The target was a chemotaxis protein from Sphingomonadales, possibly a single domain of it.

Target sequence: MSAPAISVASPELGEALAGELERASRLLGELAFELGSDETTLRRHLTGLQSIDHVTQIMLNIATVLRAGEGTDQLAGVTLEDVAGRLRASLN

Starting nanobody sequence: QVQLVESGGGLVQAGGSLRLSCAASGSISSAFLMGWYRQAPGKQRELVATIFSGGLTLYADSVKGRFTISRDNAKNTVYLQMNSLKPEDTAVYYCRHLAYDGGDWELYWGQGTQVTVSS

The predicted pose of the binder on its target:
Amino acid sequence: MSAPAISVASPELGEALAGELERASRLLGELAFELGSDETTLRRHLTGLQSIDHVTQIMLNIATVLRAGEGTDQLAGVTLEDVAGRLRASLN
Amino acid sequence: QVQLVESGGGLVQAGGSLRLSCAASGSISSAFLMGWYRQAPGKQRELVATIFSGGLTLYADSVKGRFTISRDNAKNTVYLQMNSLKPEDTAVYYCRHLAYDGGDWELYWGQGTQVTVSS
Repeated sequence: MSAPAISVASPELGEALAGELERASRLLGELAFELGSDETTLRRHLTGLQSIDHVTQIMLNIATVLRAGEGTDQLAGVTLEDVAGRLRASLN
Repeated sequence: QVQLVESGGGLVQAGGSLRLSCAASGSISSAFLMGWYRQAPGKQRELVATIFSGGLTLYADSVKGRFTISRDNAKNTVYLQMNSLKPEDTAVYYCRHLAYDGGDWELYWGQGTQVTVSS
């Protein structure tokens, strides 16, 4: 049985939302660059950099879902297993 | 013990391209981040590009659009594709890995590879 609840946004809105997530990802990347530019700062903020890396991938995975069209497996491009699992559980 | 080995440096004319590689030898778990720094004579070492294990890539403003970082996690290898090279890109390029060695997170550095861009 397909999961029709996953098709709740128009293609135009889905593209716009994905774009905002990508913009947010780029802003976090700029912060990560500053925190990782200096070895002392990198060592001090290692846990934060790991979080930025993870959050960025969550946002990009959601952007992929928002761009997937109706009638496809919208989760096929999701690479993080925990994100895919939580999203699949929500659809039932 | 872990050693990082750079290759691909050399002399190139402005506008040309080079591809740097850096492979980890020895026993190392998958690196959290891999990256490239460069140091020109008389200047401080600066970050050029970094790639995280999750796929995030970061670039210095001076190289955005010209350089592309990538990694092969199975080989613990990082690459830097350098296009549209300029004389100001002349420097010794060092690769860096941050990886867990079983006891702590360690920064590993390569010995460096010279890149010289002639006008």

All structures and binding effects here were computed rather than measured, and they may be mistaken.

## Step 1: F32Y and G55P

The thing to know about F32Y with G55P is that the pair weakened the predicted interaction. Binder F32 (CDR1, numbering sequentially along the chain) had rested against target L46, L49, Q50 and D53, while binder G55 (CDR2) only grazed target D53 and Q57. The variant could not be placed reliably. Either the added hydroxyl or proline's rigid backbone could have been responsible, and the starting design remained the current lead.

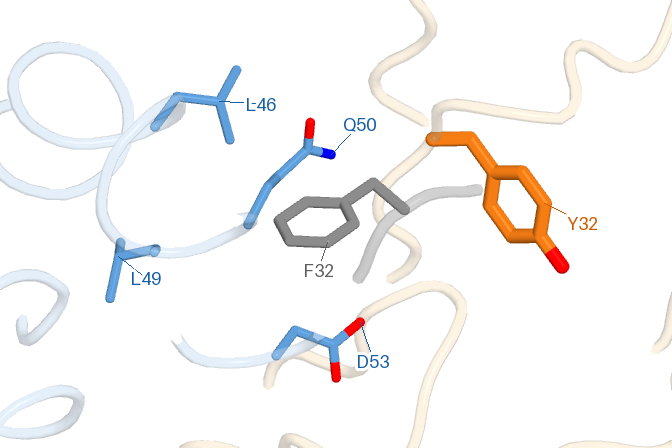
F32Y beside target L46, L49, Q50 and D53, with the old side chain gray, the new one orange and target residues blue. Dashes in these pictures mark polar contacts in a single prediction; only those that persist from model to model count as bonds in the text.

## Step 2: L107R

For predicted binding, L107R was strongly detrimental. Binder L107, in CDR3, had packed against target E39, L42 and R43, and with arginine no dependable pose emerged. Although E39 offered an opposite charge, a cation probably sat poorly beside L42's hydrocarbon and R43's positive charge.

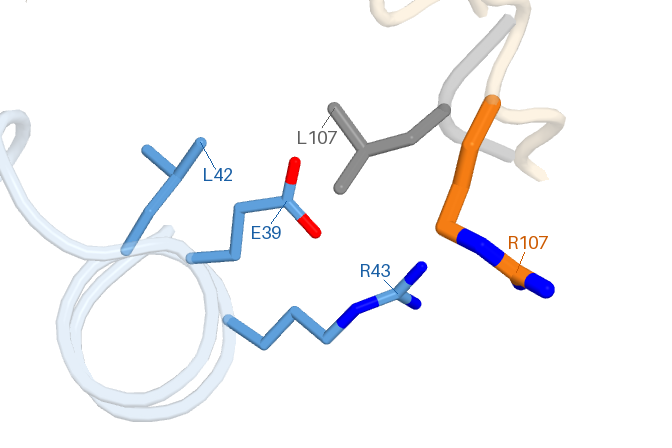
L107R laid onto the earlier pose, near target E39, L42 and R43.

## Step 3: Y59E

Computationally, the binder carrying Y59E bound unfavorably compared with the current lead. Binder Y59, in CDR2, had only brushed target F33, and the glutamate variant's placement was uncertain. So marginal a contact did not explain the loss.

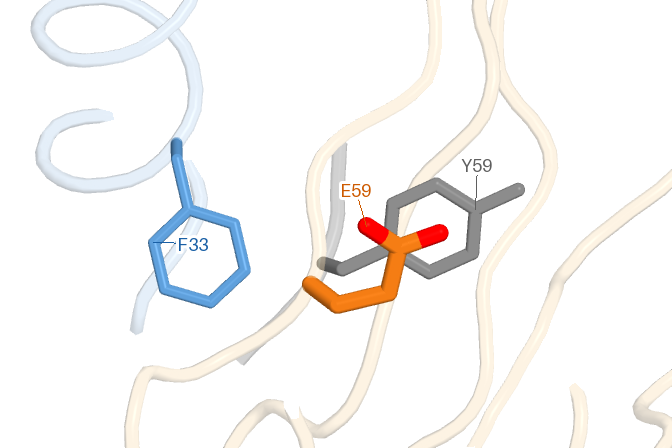
Y59E near target F33.

## Step 4: L56H and Y59I

With L56H and Y59I in place, the binder was predicted to bind much more loosely. Binder L56, in CDR2, had skimmed target G29, A32, I52, D53, T56 and Q57, and binder Y59 had skimmed target F33. No convincing complex was found, and the two mutations' effects could not be separated.

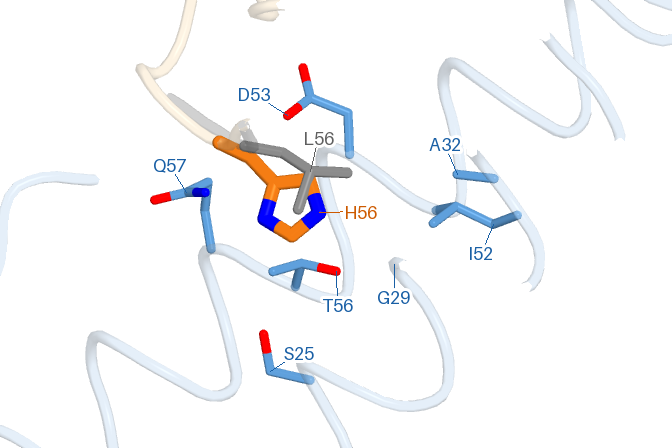
L56H laid onto the earlier pose, near target G29, A32, I52 and D53.

## Step 5: G54A and L56F

The pairing of G54A with L56F greatly weakened the modelled interaction. The backbone of binder G54, in CDR2, had hydrogen-bonded to target D53 and Q57, with binder L56 lying lightly alongside. The variant had no trustworthy pose. Both mutations added bulk to one short loop, so crowding was plausible, but neither could be blamed individually.

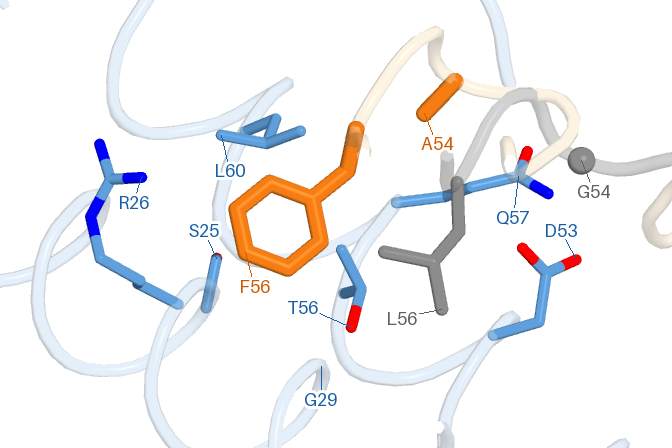
L56F and G54A near target G29, D53, T56 and Q57.

## Step 6: G54D

For binding to the target, G54D was predicted to be very harmful. Where the binder's glycine had made backbone hydrogen bonds to target D53 and Q57, aspartate left the binding mode unresolved. A likely reason was repulsion between the new carboxylate and target D53.

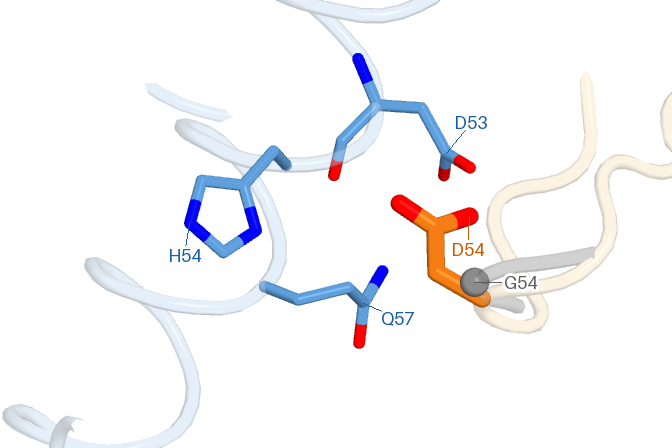
G54D laid onto the earlier pose, near target D53, H54 and Q57.

## Step 7: F52Y and Y59L

Computationally, the binder carrying F52Y and Y59L bound comparably to the current lead. At binder position 52, in CDR2, tyrosine kept phenylalanine's packing on target L49 and D53, and binder L59 grazed target F33 as tyrosine had. Binder L33 gained contact with target L42, and binder L56 with target D53. Keeping an aromatic ring apparently preserved the fit, but neither mutation was retained.

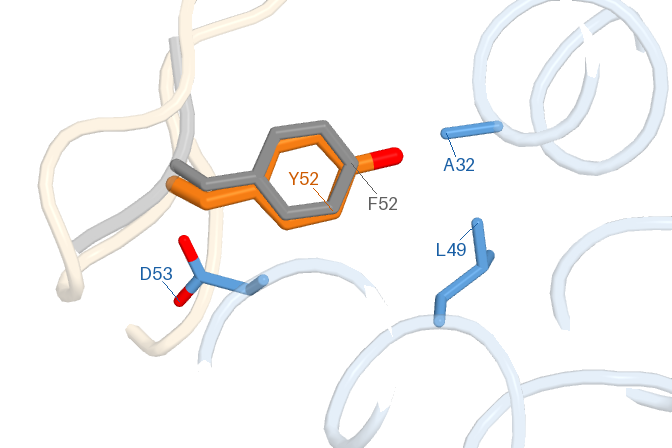
F52Y near target A32, L49 and D53.

## Step 8: L56N

Once L56N was introduced, the binder was expected to hold the target far more loosely. The light contacts of binder L56, including those with target A32 and I52, gave way to an uncertain pose. Asparagine, histidine and phenylalanine had now all fared badly here, the latter two alongside other mutations. This suggested that both leucine's shape and its nonpolar character mattered.

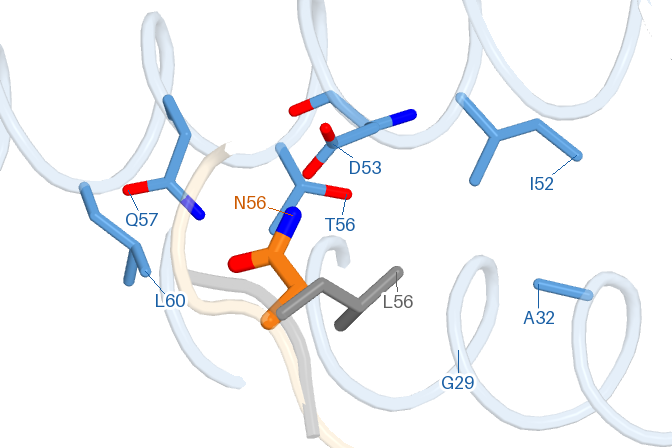
L56N laid onto the earlier pose, near target G29, A32, I52 and D53.

## Step 9: L58N

The thing to know about L58N is that it weakened the computed interaction. Binder L58, in CDR2, had covered target G29, A32 and F33. Asparagine still met G29 and F33 and hydrogen-bonded to the G29 backbone, but lost A32.

Binder T50 gained packing on target F33. However, binder F32 lost target L46, binder F52 lost target L49, and binder G54 lost its hydrogen bond to target D53. The new polar contact apparently did not compensate for the rearrangement.

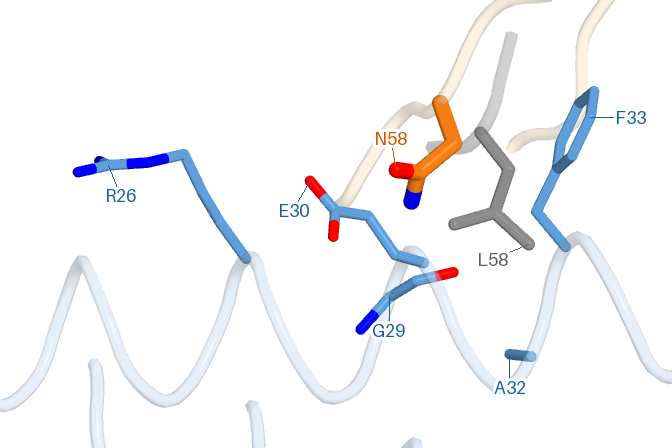
L58N near target G29, A32 and F33.

## Step 10: Y59E and L107I

For predicted binding, Y59E together with L107I was beneficial, and this variant became the current lead. Binder E59 still only brushed target F33. Binder I107 kept target L42 and R43 but exchanged E39 for L46, plausibly a better partner for a branched hydrocarbon. Binder L47, T50 and F52 gained packing on target G36, F33 and G29, respectively.

The contacts that binder F32, F52 and G54 lost in step 9 disappeared here too, so those losses alone could not explain that result. Because Y59E by itself had hurt, L107I made the difference in its presence, although isoleucine was never tested without the glutamate.

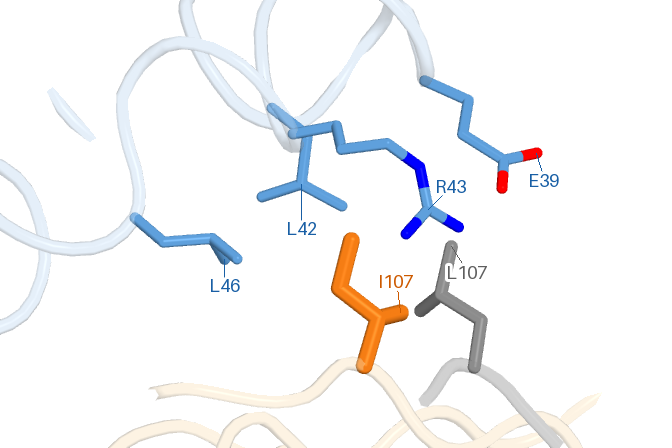
L107I near target E39, L42, R43 and L46.

## Step 11: E59L

Computationally, the binder carrying E59L bound far less favorably than the current lead. Binder E59 had made only glancing contact with target F33, yet leucine left no reliable pose. The contacts did not explain this. Leucine had been tolerated in step 7, so position 59 seemed to depend on the surrounding sequence.

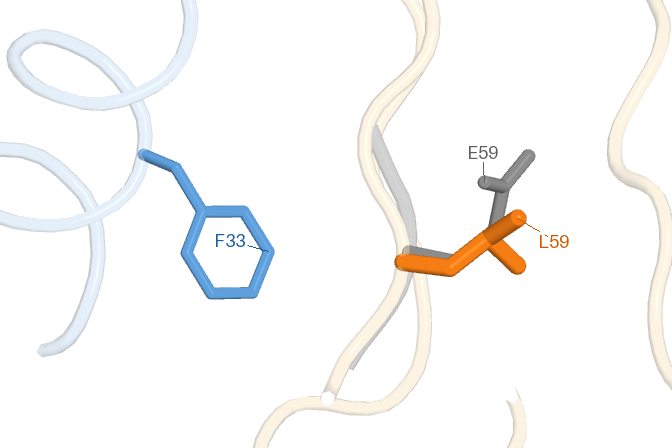
E59L near target F33.

## Step 12: S53Y

With S53Y in place, the binder was predicted to bind much more loosely. Binder S53, in CDR2, had hydrogen-bonded to target D53 through both backbone and side chain, and had packed against target Q57. The tyrosine variant could not be positioned with any certainty. Its hydroxyl, at the far end of a large ring, probably could not replace serine's at such close range.

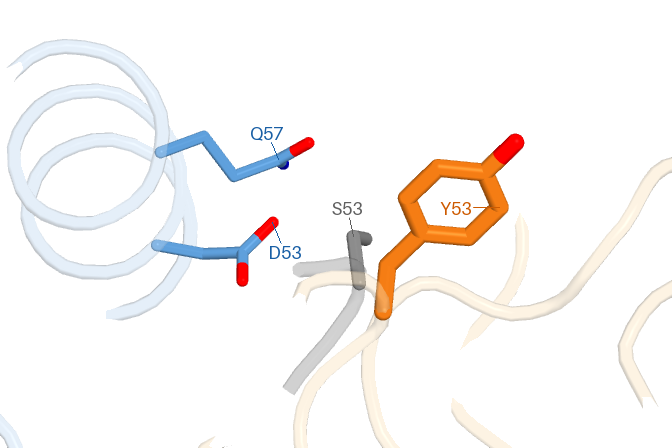
S53Y near target D53 and Q57.

## Step 13: F32R and L58I

Together, F32R and L58I left the predicted interaction essentially alone. Binder F32 had packed on target L49, Q50 and D53, whereas arginine kept only Q50. Binder I58 retained leucine's contacts with target G29, E30 and F33 and added R26.

Elsewhere, binder L33 reached target D53, binder A60 reached target F33, and the backbone of binder T57 hydrogen-bonded to target R26. Gains may have offset losses, and the current lead stood.

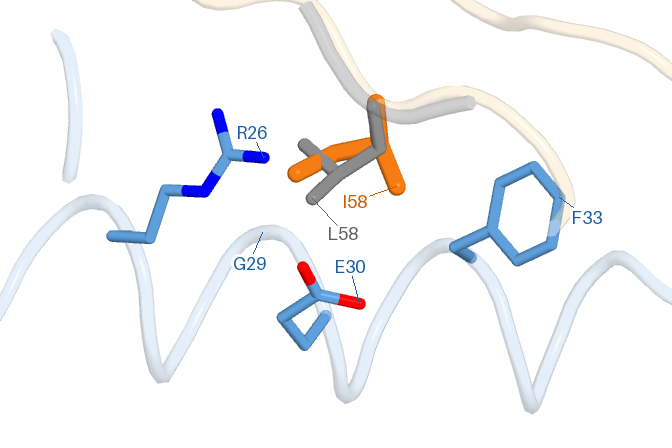
L58I near target R26, G29, E30 and F33.

## Step 14: L58E

For binding to the target, L58E was computed to be neutral, and it was not kept. The binder's glutamate preserved leucine's packing on target G29, E30 and F33, despite bringing a like charge near E30. Binder L33 also gained target L49. Glutamate's longer hydrocarbon stem may have supplied packing that asparagine could not, though the two were tested in different backgrounds.

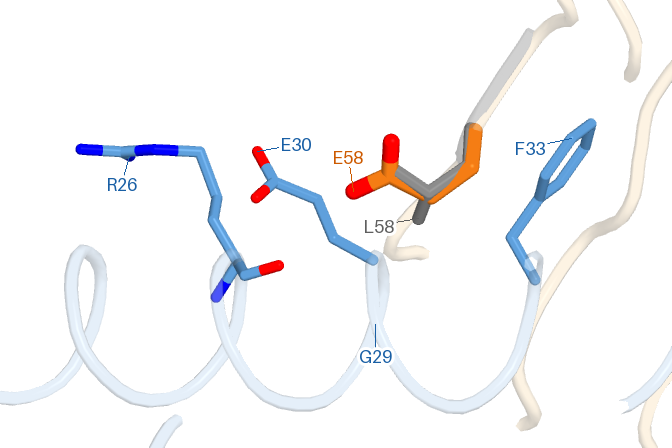
L58E near target R26, G29, E30 and F33.

## Step 15: G54A

Computationally, the binder carrying G54A bound favorably compared with the current lead, and replaced it. By now binder G54 only skimmed target D53, Q57 and L60. Alanine packed against Q57, suggesting room for a small, uncharged methyl group. The loss in step 5 therefore probably reflected L56F or the earlier background.

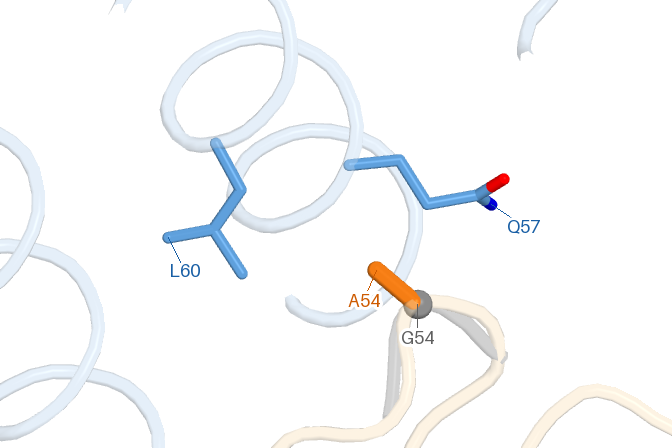
G54A near target Q57 and L60.

## Step 16: F52S and I107Y

Once F52S and I107Y were introduced, predicted binding became far looser. Binder F52 had lain against target G29, A32 and D53, and binder I107 against target L42, R43 and L46. No credible pose remained. Serine may have left a gap, or tyrosine may have been too bulky, but this step could not distinguish the two.

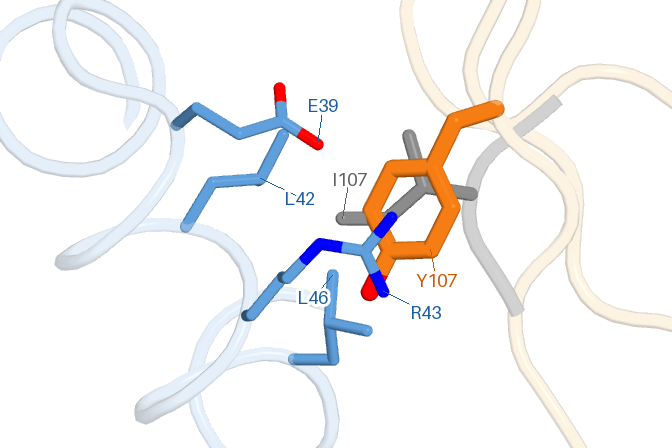
I107Y near target E39, L42, R43 and L46.

## Step 17: A99L

The thing to know about A99L is that it left the modelled interaction about the same. At this CDR3 position, neither alanine nor leucine touched the target consistently, so the extra hydrocarbon had no evident partner. Binder W109 lost its hydrogen bond to target E39 without an apparent net cost. The mutation was not carried forward.

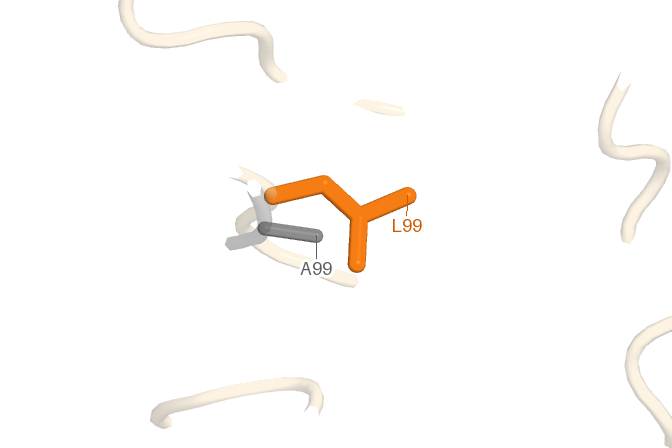
A99L, with no target residue close enough to be drawn.

## Step 18: F32L and T50A

For predicted binding, F32L with T50A was severely detrimental. Binder F32's packing on target L49, Q50 and D53 dwindled to faint contact with L46 and Q50, and binder position 50, in CDR2, lost target F33.

The binder shifted. Its L33 and F52 gained target L42 and L49, respectively, and its A54 backbone hydrogen-bonded to target D53. But binder F52 lost target G29, and framework residues Y37 and L47 lost their hydrogen bond and packing, respectively, at target G36. Either smaller side chain could have unsettled the fit.

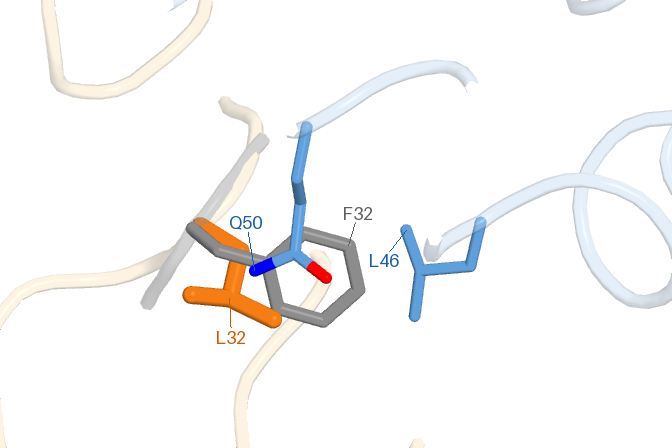
F32L near target L46 and Q50, with the old binder laid onto the new pose.

## Step 19: F32L and E59Y

Computationally, the binder carrying F32L and E59Y bound much less favorably than the current lead. Binder L32 packed on target L46 and Q50, giving up L49 and D53, while binder Y59 grazed target F33 as glutamate had.

The pose moved again, with the same gains as in step 18. The framework again lost target G36, and binder T50 lost target F33. The repetition pointed toward the shared F32L, although it was never tested alone. Since arginine had been tolerated alongside L58I, position 32 may have needed reach more than aromaticity.

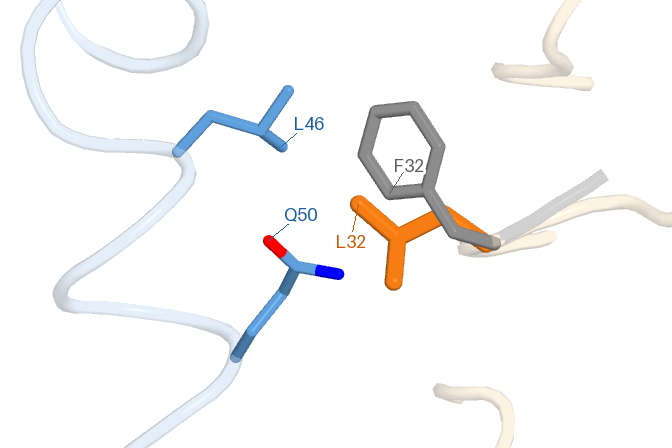
F32L near target L46 and Q50, with the old binder laid onto the new pose.

## What the predictions favored

The best design carried G54A, Y59E and L107I. It was predicted to bind far better than the starting nanobody, with moderate confidence in its interface.

Final sequence: QVQLVESGGGLVQAGGSLRLSCAASGSISSAFLMGWYRQAPGKQRELVATIFSAGLTLEADSVKGRFTISRDNAKNTVYLQMNSLKPEDTAVYYCRHLAYDGGDWEIYWGQGTQVTVSS

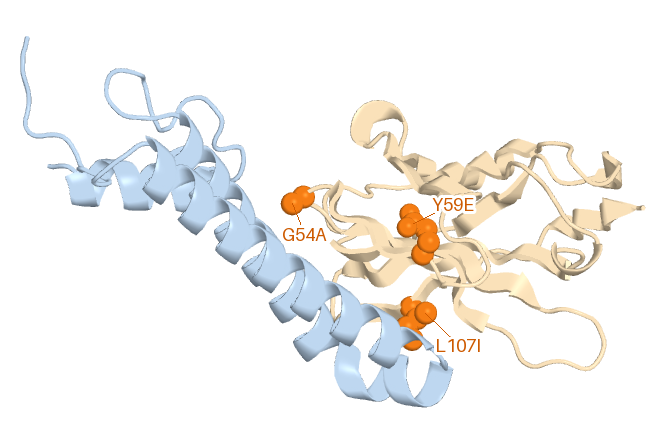
The final complex, with the target pale blue, the binder pale orange and side chains that differ from the start as orange spheres.

The predictions favored hydrophobic cover for the target's helical L42, L46 and L49, supplied by binder F32, L98, W105 and I107. Target F33 was covered by binder L47, T50 and L58, with binder F52 against target G29 and A32. Polar contacts completed the interface: binder S53 with target D53, binder Y37 with the target G36 backbone, binder W109 with target E39, and a salt bridge from binder E106 to target R43.

On the binder, the models preferred a long side chain at 32, an aromatic ring at 52, serine at 53, alanine at 54, leucine at 56 and a branched aliphatic residue at 107. Position 58 accepted several side chains, and glutamate at 59 was favored only alongside I107. They argued against arginine at 107, aspartate at 54, tyrosine at 53, asparagine at 56 or 58, and changes that pulled the framework away from target G36.